# Designing a minibinder against a bacterial aminotransferase

The target is a bacterial aminotransferase, or possibly one domain of it.

Target sequence: MLSNLALLDQFFEQYASLFSWVRPQGGCVGFPKLLTGELIDDFTKELVHEEGVLLMPGSIYKNTNNHFRIGFGRKNMPEALKRLERFMKRKHG

Starting binder sequence: SHFFGGNSALIIKLLRLAGFDPDKMSIHELVDAFEDPKFFKKLLKVGMKYAKEQGEDFDENDEYDIERLEEIILENYYLLKLKRNQ

The predicted pose of the binder on its target:
Amino acid sequence: MLSNLALLDQFFEQYASLFSWVRPQGGCVGFPKLLTGELIDDFTKELVHEEGVLLMPGSIYKNTNNHFRIGFGRKNMPEALKRLERFMKRKHG
Amino acid sequence: SHFFGGNSALIIKLLRLAGFDPDKMSIHELVDAFEDPKFFKKLLKVGMKYAKEQGEDFDENDEYDIERLEEIILENYYLLKLKRNQ
Repeated sequence: MLSNLALLDQFFEQYASLFSWVRPQGGCVGFPKLLTGELIDDFTKELVHEEGVLLMPGSIYKNTNNHFRIGFGRKNMPEALKRLERFMKRKHG
Repeated sequence: SHFFGGNSALIIKLLRLAGFDPDKMSIHELVDAFEDPKFFKKLLKVGMKYAKEQGEDFDENDEYDIERLEEIILENYYLLKLKRNQ
């Protein structure tokens, strides 16, 4: 069984053209950046509407560089990641 | 009688401090509210203030303290969604 952090590393490696990911040094939260040209506030709103996955846009933390919060300490993280992947495939093929 | 799980007493208290009455809100209204980033941010701000007022060793600049509060909010959101789907 892969750790949640390892699953995130694999996901962001696969989607490196769509996200910028720096592996966090500690804690259970990462802050990747969306590179698709979409505003993160719109992206996260559409994501929760379509897939039921709630990721907070970086704007609530005063981050204006199109980042979002993704937590990996929760048991539902692997399912949430599968839903995010399904969403990305639908939008960006 | 509550839609919330684990830390339900805390999340209900934070909702009321933020100016909402969860007893007067439908489960759909609660889910919609949690999904609004402005509402989430308000709960986070209220929660940090509440923790400090209760004499807890809470540092709003410590990412682990903030993470814990965020996870309480999210845990209750996902439990709420499970109950909606029953």

All structures and binding effects described here are predicted by computation, and none has been measured.

## The binder's third and fourth helices

What does P37F+L74E+Y78N do to the starting design? The modelled interface deteriorates, and the starting design remains the running best. In binder helix 3, P37 rests against target P57, and the larger F37 also reaches target T44, K45 and I60. In helix 4, binder L74 lies against target L54. Its replacement, E74, keeps that contact and adds a salt bridge to target R74 and hydrogen bonds to target N76 and the L54 backbone. Binder N78 bonds to the backbone of target G52, where Y78 bonded to that of L54.

These look like gains, but the binder shifts, and its Y64 and E67 lose their hydrogen bonds to the backbone of target G27 and C28. The new contacts may come at the expense of that loop, though no single mutation can be blamed.

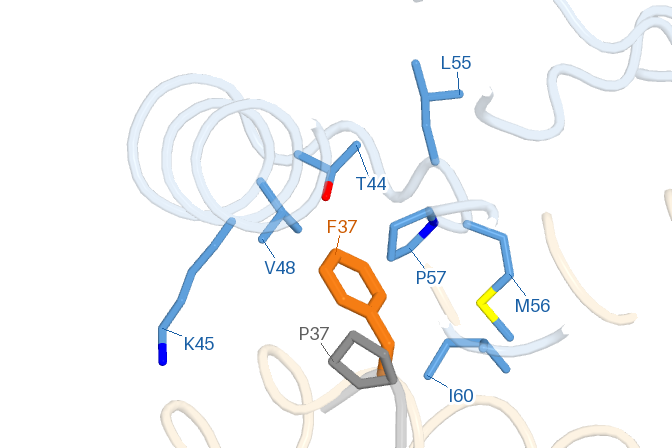
P37F near target T44, K45, P57 and I60, with the old side chain in gray, the new one in orange and target residues in blue. Dashes in these pictures mark polar contacts in a single prediction; only those that persist from model to model count as bonds in the text.

How does V46I+E70R+I73V fare? It is predicted to be very damaging, so the running best stands. Binder positions 46, in helix 3, and 73, in helix 4, have no lasting contact with the target before or after. Binder E70, however, hydrogen-bonds to target Y61 and forms a salt bridge with target R69. R70 keeps neither, and the binder docks differently. Placing a positive charge opposite an arginine is the likeliest cause, although this mutant does not isolate it.

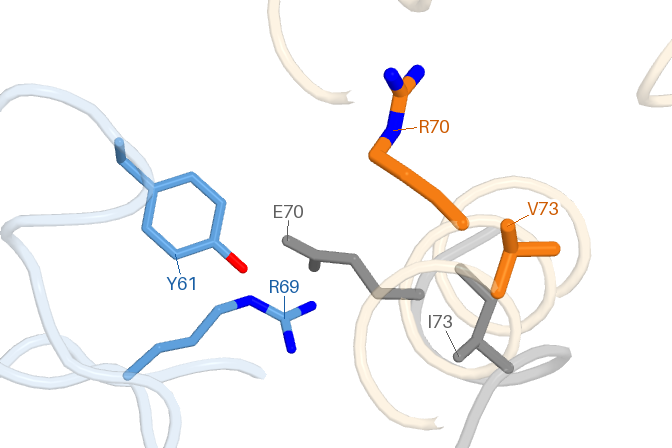
E70R and I73V, with target Y61 and R69.

## Binder position 35 and the far end of helix 4

What follows from E35Q, in binder helix 2? The modelled interface deteriorates sharply, and the mutation is dropped. E35 lies against target V48 in the starting design, whereas the mutant cannot be placed on the target reliably. Glutamine keeps the shape of glutamate and removes its charge, but the lone contact with a valine does not explain so large an effect.

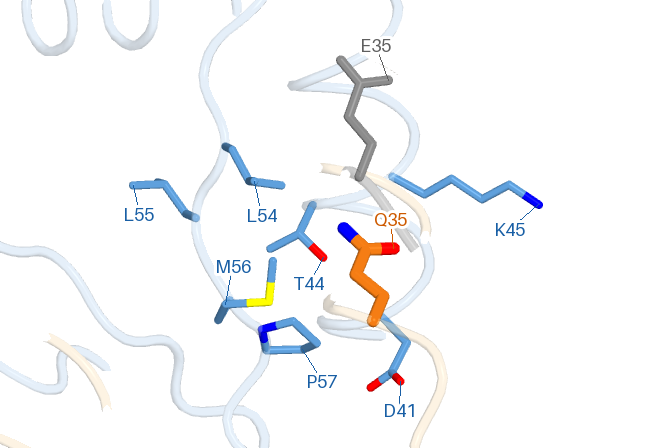
E35Q overlaid on the earlier design's pose, near target T44, K45, L54 and M56.

And E75A, in binder helix 4? This is also predicted to be very harmful. E75 has no persistent contact with the target, yet with alanine there the model finds no dependable binding position. Losing a negative charge near target R74 could matter, but the contacts offer no explanation. The starting design is kept.

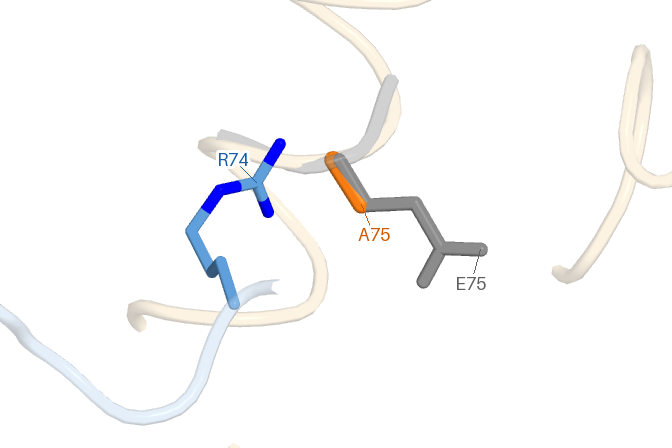
E75A overlaid on the earlier design's pose, beside target R74.

What is the effect of E35D+Y77L+Y78T? The combination is predicted to be severely damaging and is set aside. In the running best, binder E35 touches target V48, Y77 lies against target L54, and Y78 hydrogen-bonds to the L54 backbone. The mutant has no trustworthy docking arrangement. All three replacements are shorter and may fail to reach their partners, but their individual effects cannot be separated.

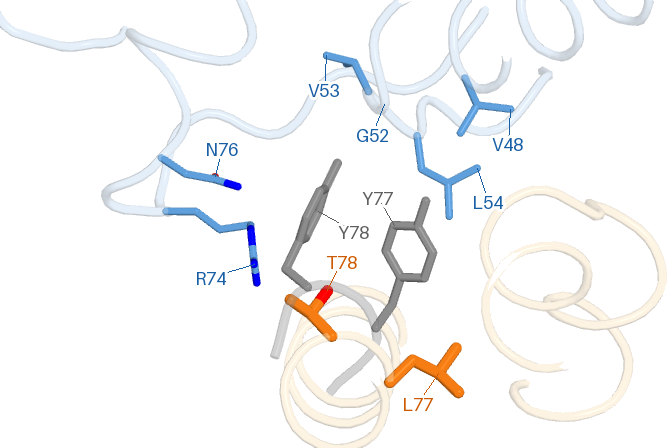
Y77L and Y78T overlaid on the earlier design's pose, near target G52, V53, L54 and N76.

## The middle of helix 4

How does the binder respond to L74I? The modelled interface improves, and this mutant becomes the running best. Binder L74 leans on target L54, while I74 leans on target R74. Isoleucine is just as hydrophobic but branches closer to the backbone, which may suit the nonpolar stem of the arginine. Meanwhile, binder Y64 loses its hydrogen bond to target G27, and binder E71 stops packing against target R74, so the contacts alone do not account for the gain.

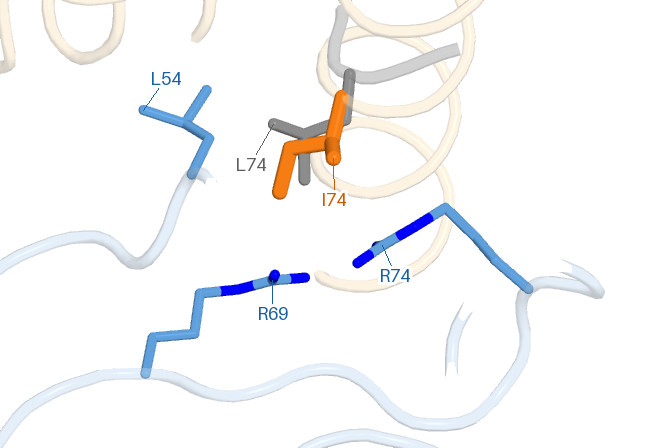
L74I among target L54, R69 and R74.

With I74 in place, what does E70I+I74D+K81L do? It is predicted to be highly damaging, and the L74I design stays the running best. No convincing complex is predicted. Isoleucine at binder position 70 cannot make the polar bonds to target Y61 and R69. Aspartate at 74 replaces a hydrophobic contact with a short, charged side chain, and leucine at 81 cannot donate the hydrogen bond that K81 gives to the backbone of target G52. Any of these could contribute.

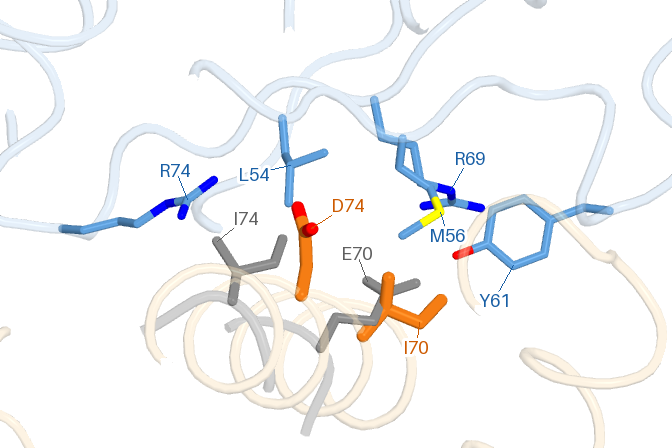
E70I and I74D, with target L54, Y61, R69 and R74.

## Helix 2 and binder position 70

What happens when E35Q is made in the L74I design? The modelled interface deteriorates greatly, so the mutation is not kept. This time there is a structure to inspect. Where binder E35 touches target V48, Q35 lies against target L54 and hydrogen-bonds to the backbone of target T44 and L55. Nearby, binder V31, D32 and F34 pick up target V48, H49 and L54, respectively.

However, binder P37 leaves target P57, and binder F40 and K41 leave target I60. Helix 2 seems to gain its hold at the expense of helix 3, which shows how attractive local bonds can accompany a poorer prediction overall.

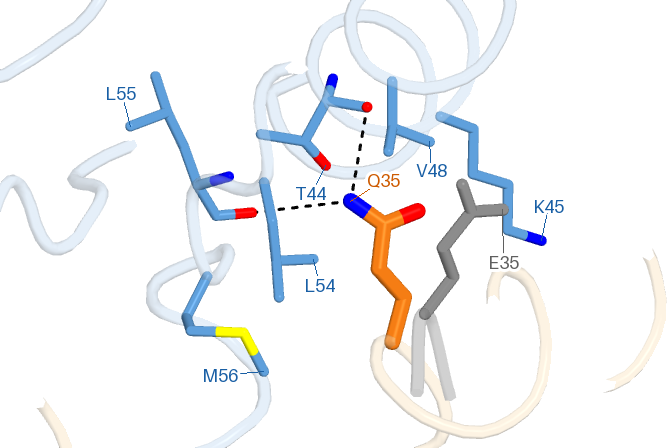
E35Q, with the old binder overlaid on the new pose, near target T44, V48, L54 and L55.

How does E70K affect the running best? It is predicted to be very harmful and is discarded. Binder K70 holds no stable contact, the bonds to target Y61 and R69 disappear, and the binder settles in a different orientation. Lysine brings a positive charge where glutamate complemented target R69. Because this mutation comes alone, it supports the charge explanation suggested for E70R.

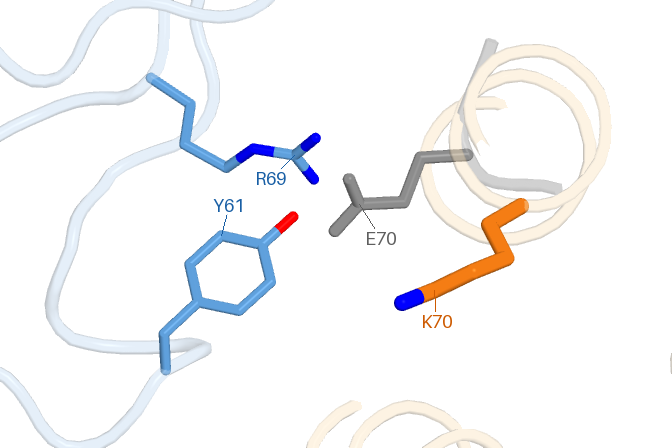
E70K opposite target Y61 and R69.

What about V31T, in binder helix 2? The modelled interface deteriorates substantially, leaving the running best unchanged. V31 makes no regular contact, and T31, similar in size but carrying a hydroxyl, only grazes target V48. The binder shifts. Its E71 regains packing against target R74, but its F40 and K41 come away from target I60, and its K81 loses the bond to target G52. Those losses may explain the result, though why so small a change moves the binder is unclear.

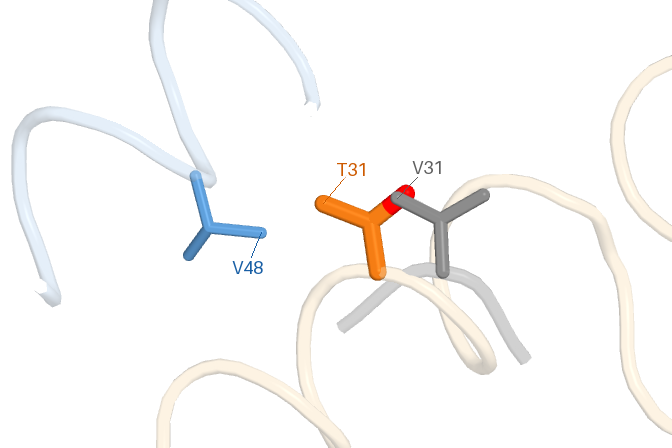
V31T beside target V48, with the old binder overlaid on the new pose.

What does V31T+F34M+E35I, all within helix 2, do? It is predicted to be advantageous, and all three mutations join L74I in the running best. Binder T31 now sits against target V48 and H49. Binder F34 only brushed target L54 and M56, whereas the flexible M34 settles against L54. Binder I35 extends the old contact with target V48 to include T44, K45, L54 and M56. Binder H28 and D32 also engage target H49, and binder P37 reaches target S59, although binder E70 no longer packs against target Y61.

A closer fit of helix 2 to this largely hydrophobic patch plausibly explains the gain. The credit belongs to the set, since V31T alone is predicted to be harmful and the other two are not tested separately.

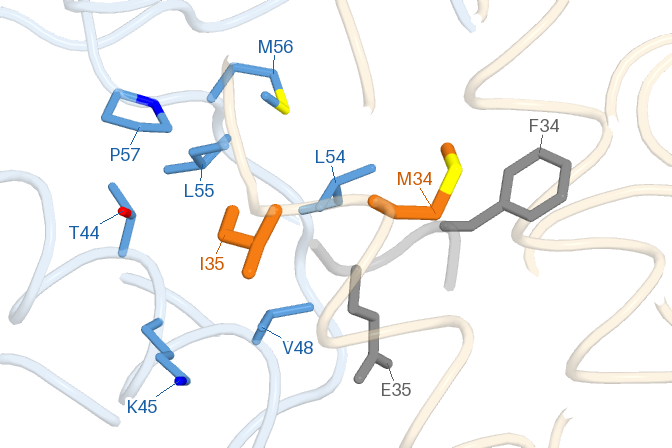
F34M and E35I near target T44, K45, V48, L54 and M56.

## Helix 4 and the binder's N-terminal loop

What does E75Q do to this design? It is predicted to be tolerated, with essentially no change, and is not carried forward. Binder E75 only just reaches target R74, while Q75 packs against it. The negative charge therefore seems dispensable here. The contrast with E75A could reflect a need for a longer polar side chain, but that mutation is made in a different background.

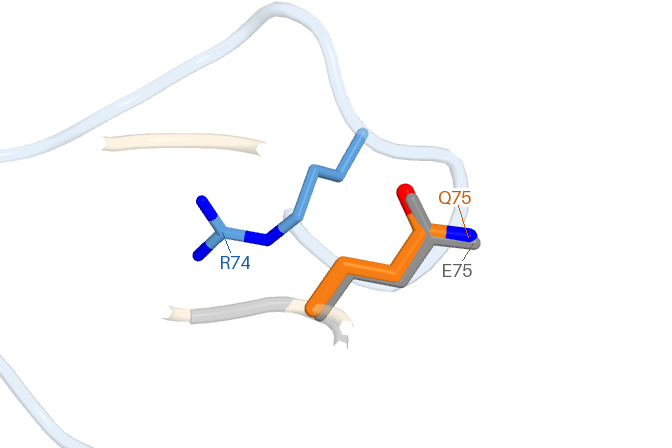
E75Q next to target R74.

How does E70Y fare? The modelled interface deteriorates markedly, and the running best keeps E70. In place of the glutamate's hydrogen bond to target Y61 and salt bridge to target R69, binder Y70 makes only glancing contact with them. The binder shifts, and its I35 loses target V48, L54 and M56. Tyrosine is bulky and uncharged, so reversing the charge is not the only way to disturb this site. The carboxylate itself appears to matter.

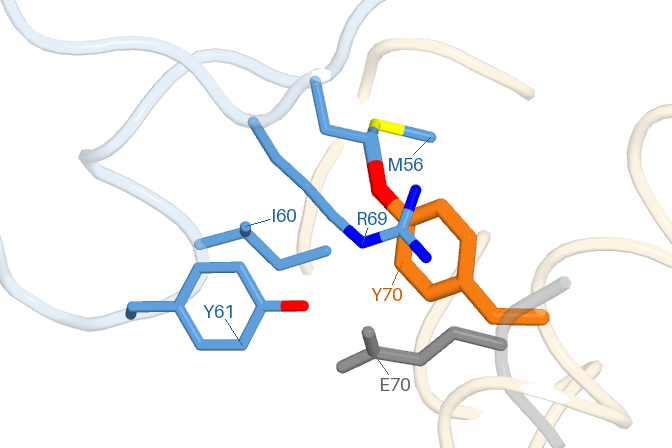
E70Y with target M56, I60, Y61 and R69.

What is the outcome of F4V, in the binder's N-terminal loop? It is predicted to be harmless but brings no clear benefit, so F4 stays. Neither side chain makes sustained contact with the target, which fits the lack of effect. Elsewhere, binder I35 gains a contact with target P57.

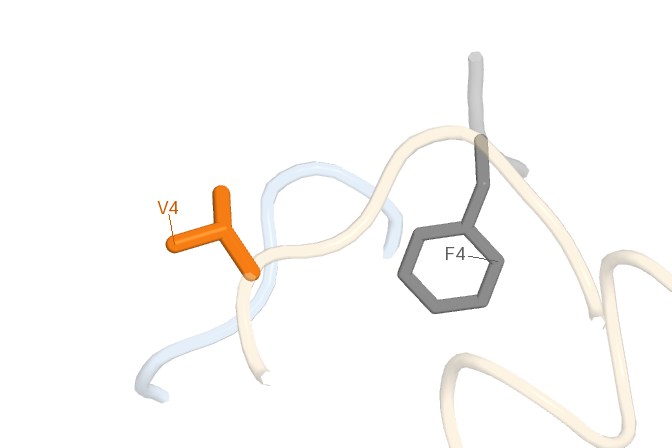
F4V, with the old binder overlaid on the new pose and no target residue close enough to be drawn.

## Helix 2 and the neighbouring contacts

What does I35Q do? The modelled interface improves, and the mutant becomes the running best. Binder I35 packs against target T44, K45, V48, L54 and M56. Q35 keeps T44 and L54, adds P57, and hydrogen-bonds to the backbone of T44 and L55. Its amide can both donate and accept hydrogen bonds, which suits exposed backbone groups. Binder K41 gains a bond to the backbone of target I60, while binder T31 loses target H49 and binder P37 loses target P57 and S59.

Why is glutamine predicted to be helpful here when E35Q is twice predicted to be harmful? The binder now carries T31 and M34, which may let Q35 form its backbone bonds while helix 3 stays against target I60. The value of a residue can depend on its neighbours.

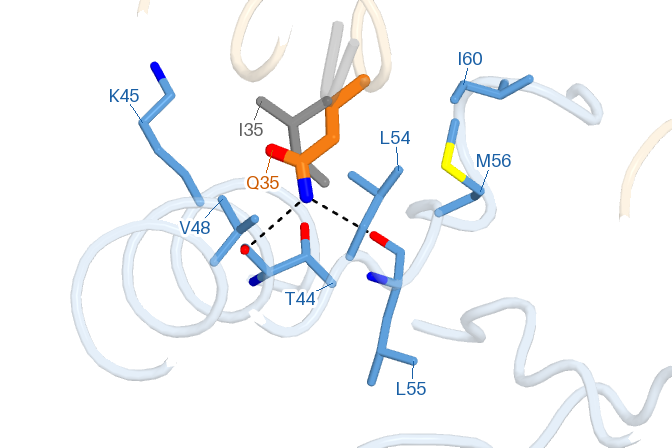
I35Q near target T44, V48, L54, L55 and M56.

What comes of T31E+P37I+Y78K? It is predicted to be very damaging, and the running best is retained. Before the change, binder T31 touches target V48, P37 touches target I60, and Y78 lies against target N76 while bonding to the L54 backbone. The mutant cannot be docked with confidence. It puts a charge beside a valine, removes a rigid proline from helix 3 and swaps an aromatic ring for a flexible charged chain. Which change matters most is unresolved.

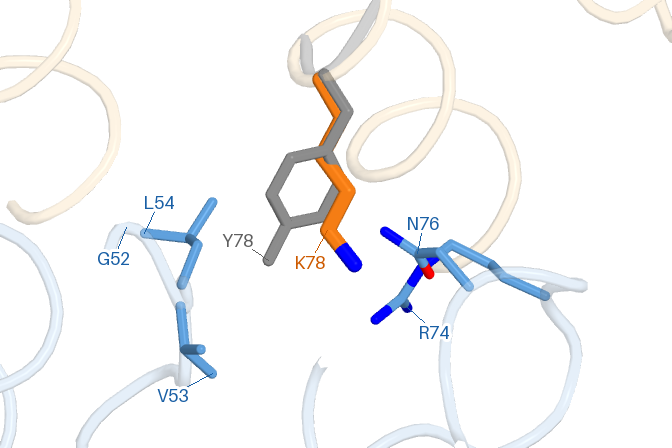
Y78K overlaid on the earlier design's pose, near target G52, L54, R74 and N76.

## What the predictions favor at this interface

The best design overall is the starting binder with V31T+F34M+E35Q+L74I. Its modelled interface is greatly improved over the start and is predicted with confidence.

Final binder sequence: SHFFGGNSALIIKLLRLAGFDPDKMSIHELTDAMQDPKFFKKLLKVGMKYAKEQGEDFDENDEYDIERLEEIIIENYYLLKLKRNQ

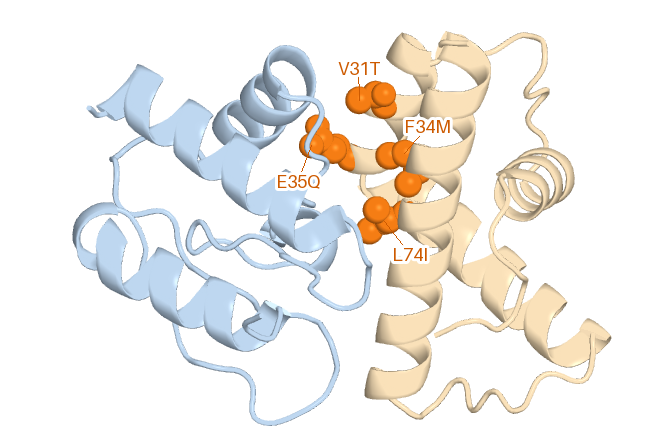
The final complex, with the target in pale blue, the binder in pale orange and the side chains that differ from the start as orange spheres.

Along binder helix 4, the predictions favor acidic side chains facing the target's arginines. The clearest case is E70, which pairs with target R69 and Y61, while binder E71 bridges target R69 and R74. Isoleucine is preferred to leucine at binder position 74, where it finally touches both target L54 and R74. Binder Y77 and Y78 also meet target L54, and binder Y64 and E67 hold the target loop from G26 to V29, though none of these four is tested alone.

On helix 2, the predictions favor a set: a small threonine at 31 against target V48, a hydrophobic methionine at 34 against target L54, and a glutamine at 35 bonding to the backbone of target T44 and L55. Binder H28 and D32 meet target H49, and in helix 3, P37, F40 and K41 cover target M56 and I60.

The predictions argue against a positive or aromatic residue at binder position 70, and against introducing T31 or Q35 without the rest of the set. They also caution against trimming position 75 to alanine, replacing Y78 alongside other changes, or gaining local contacts at the cost of pulling helix 3 away from target I60.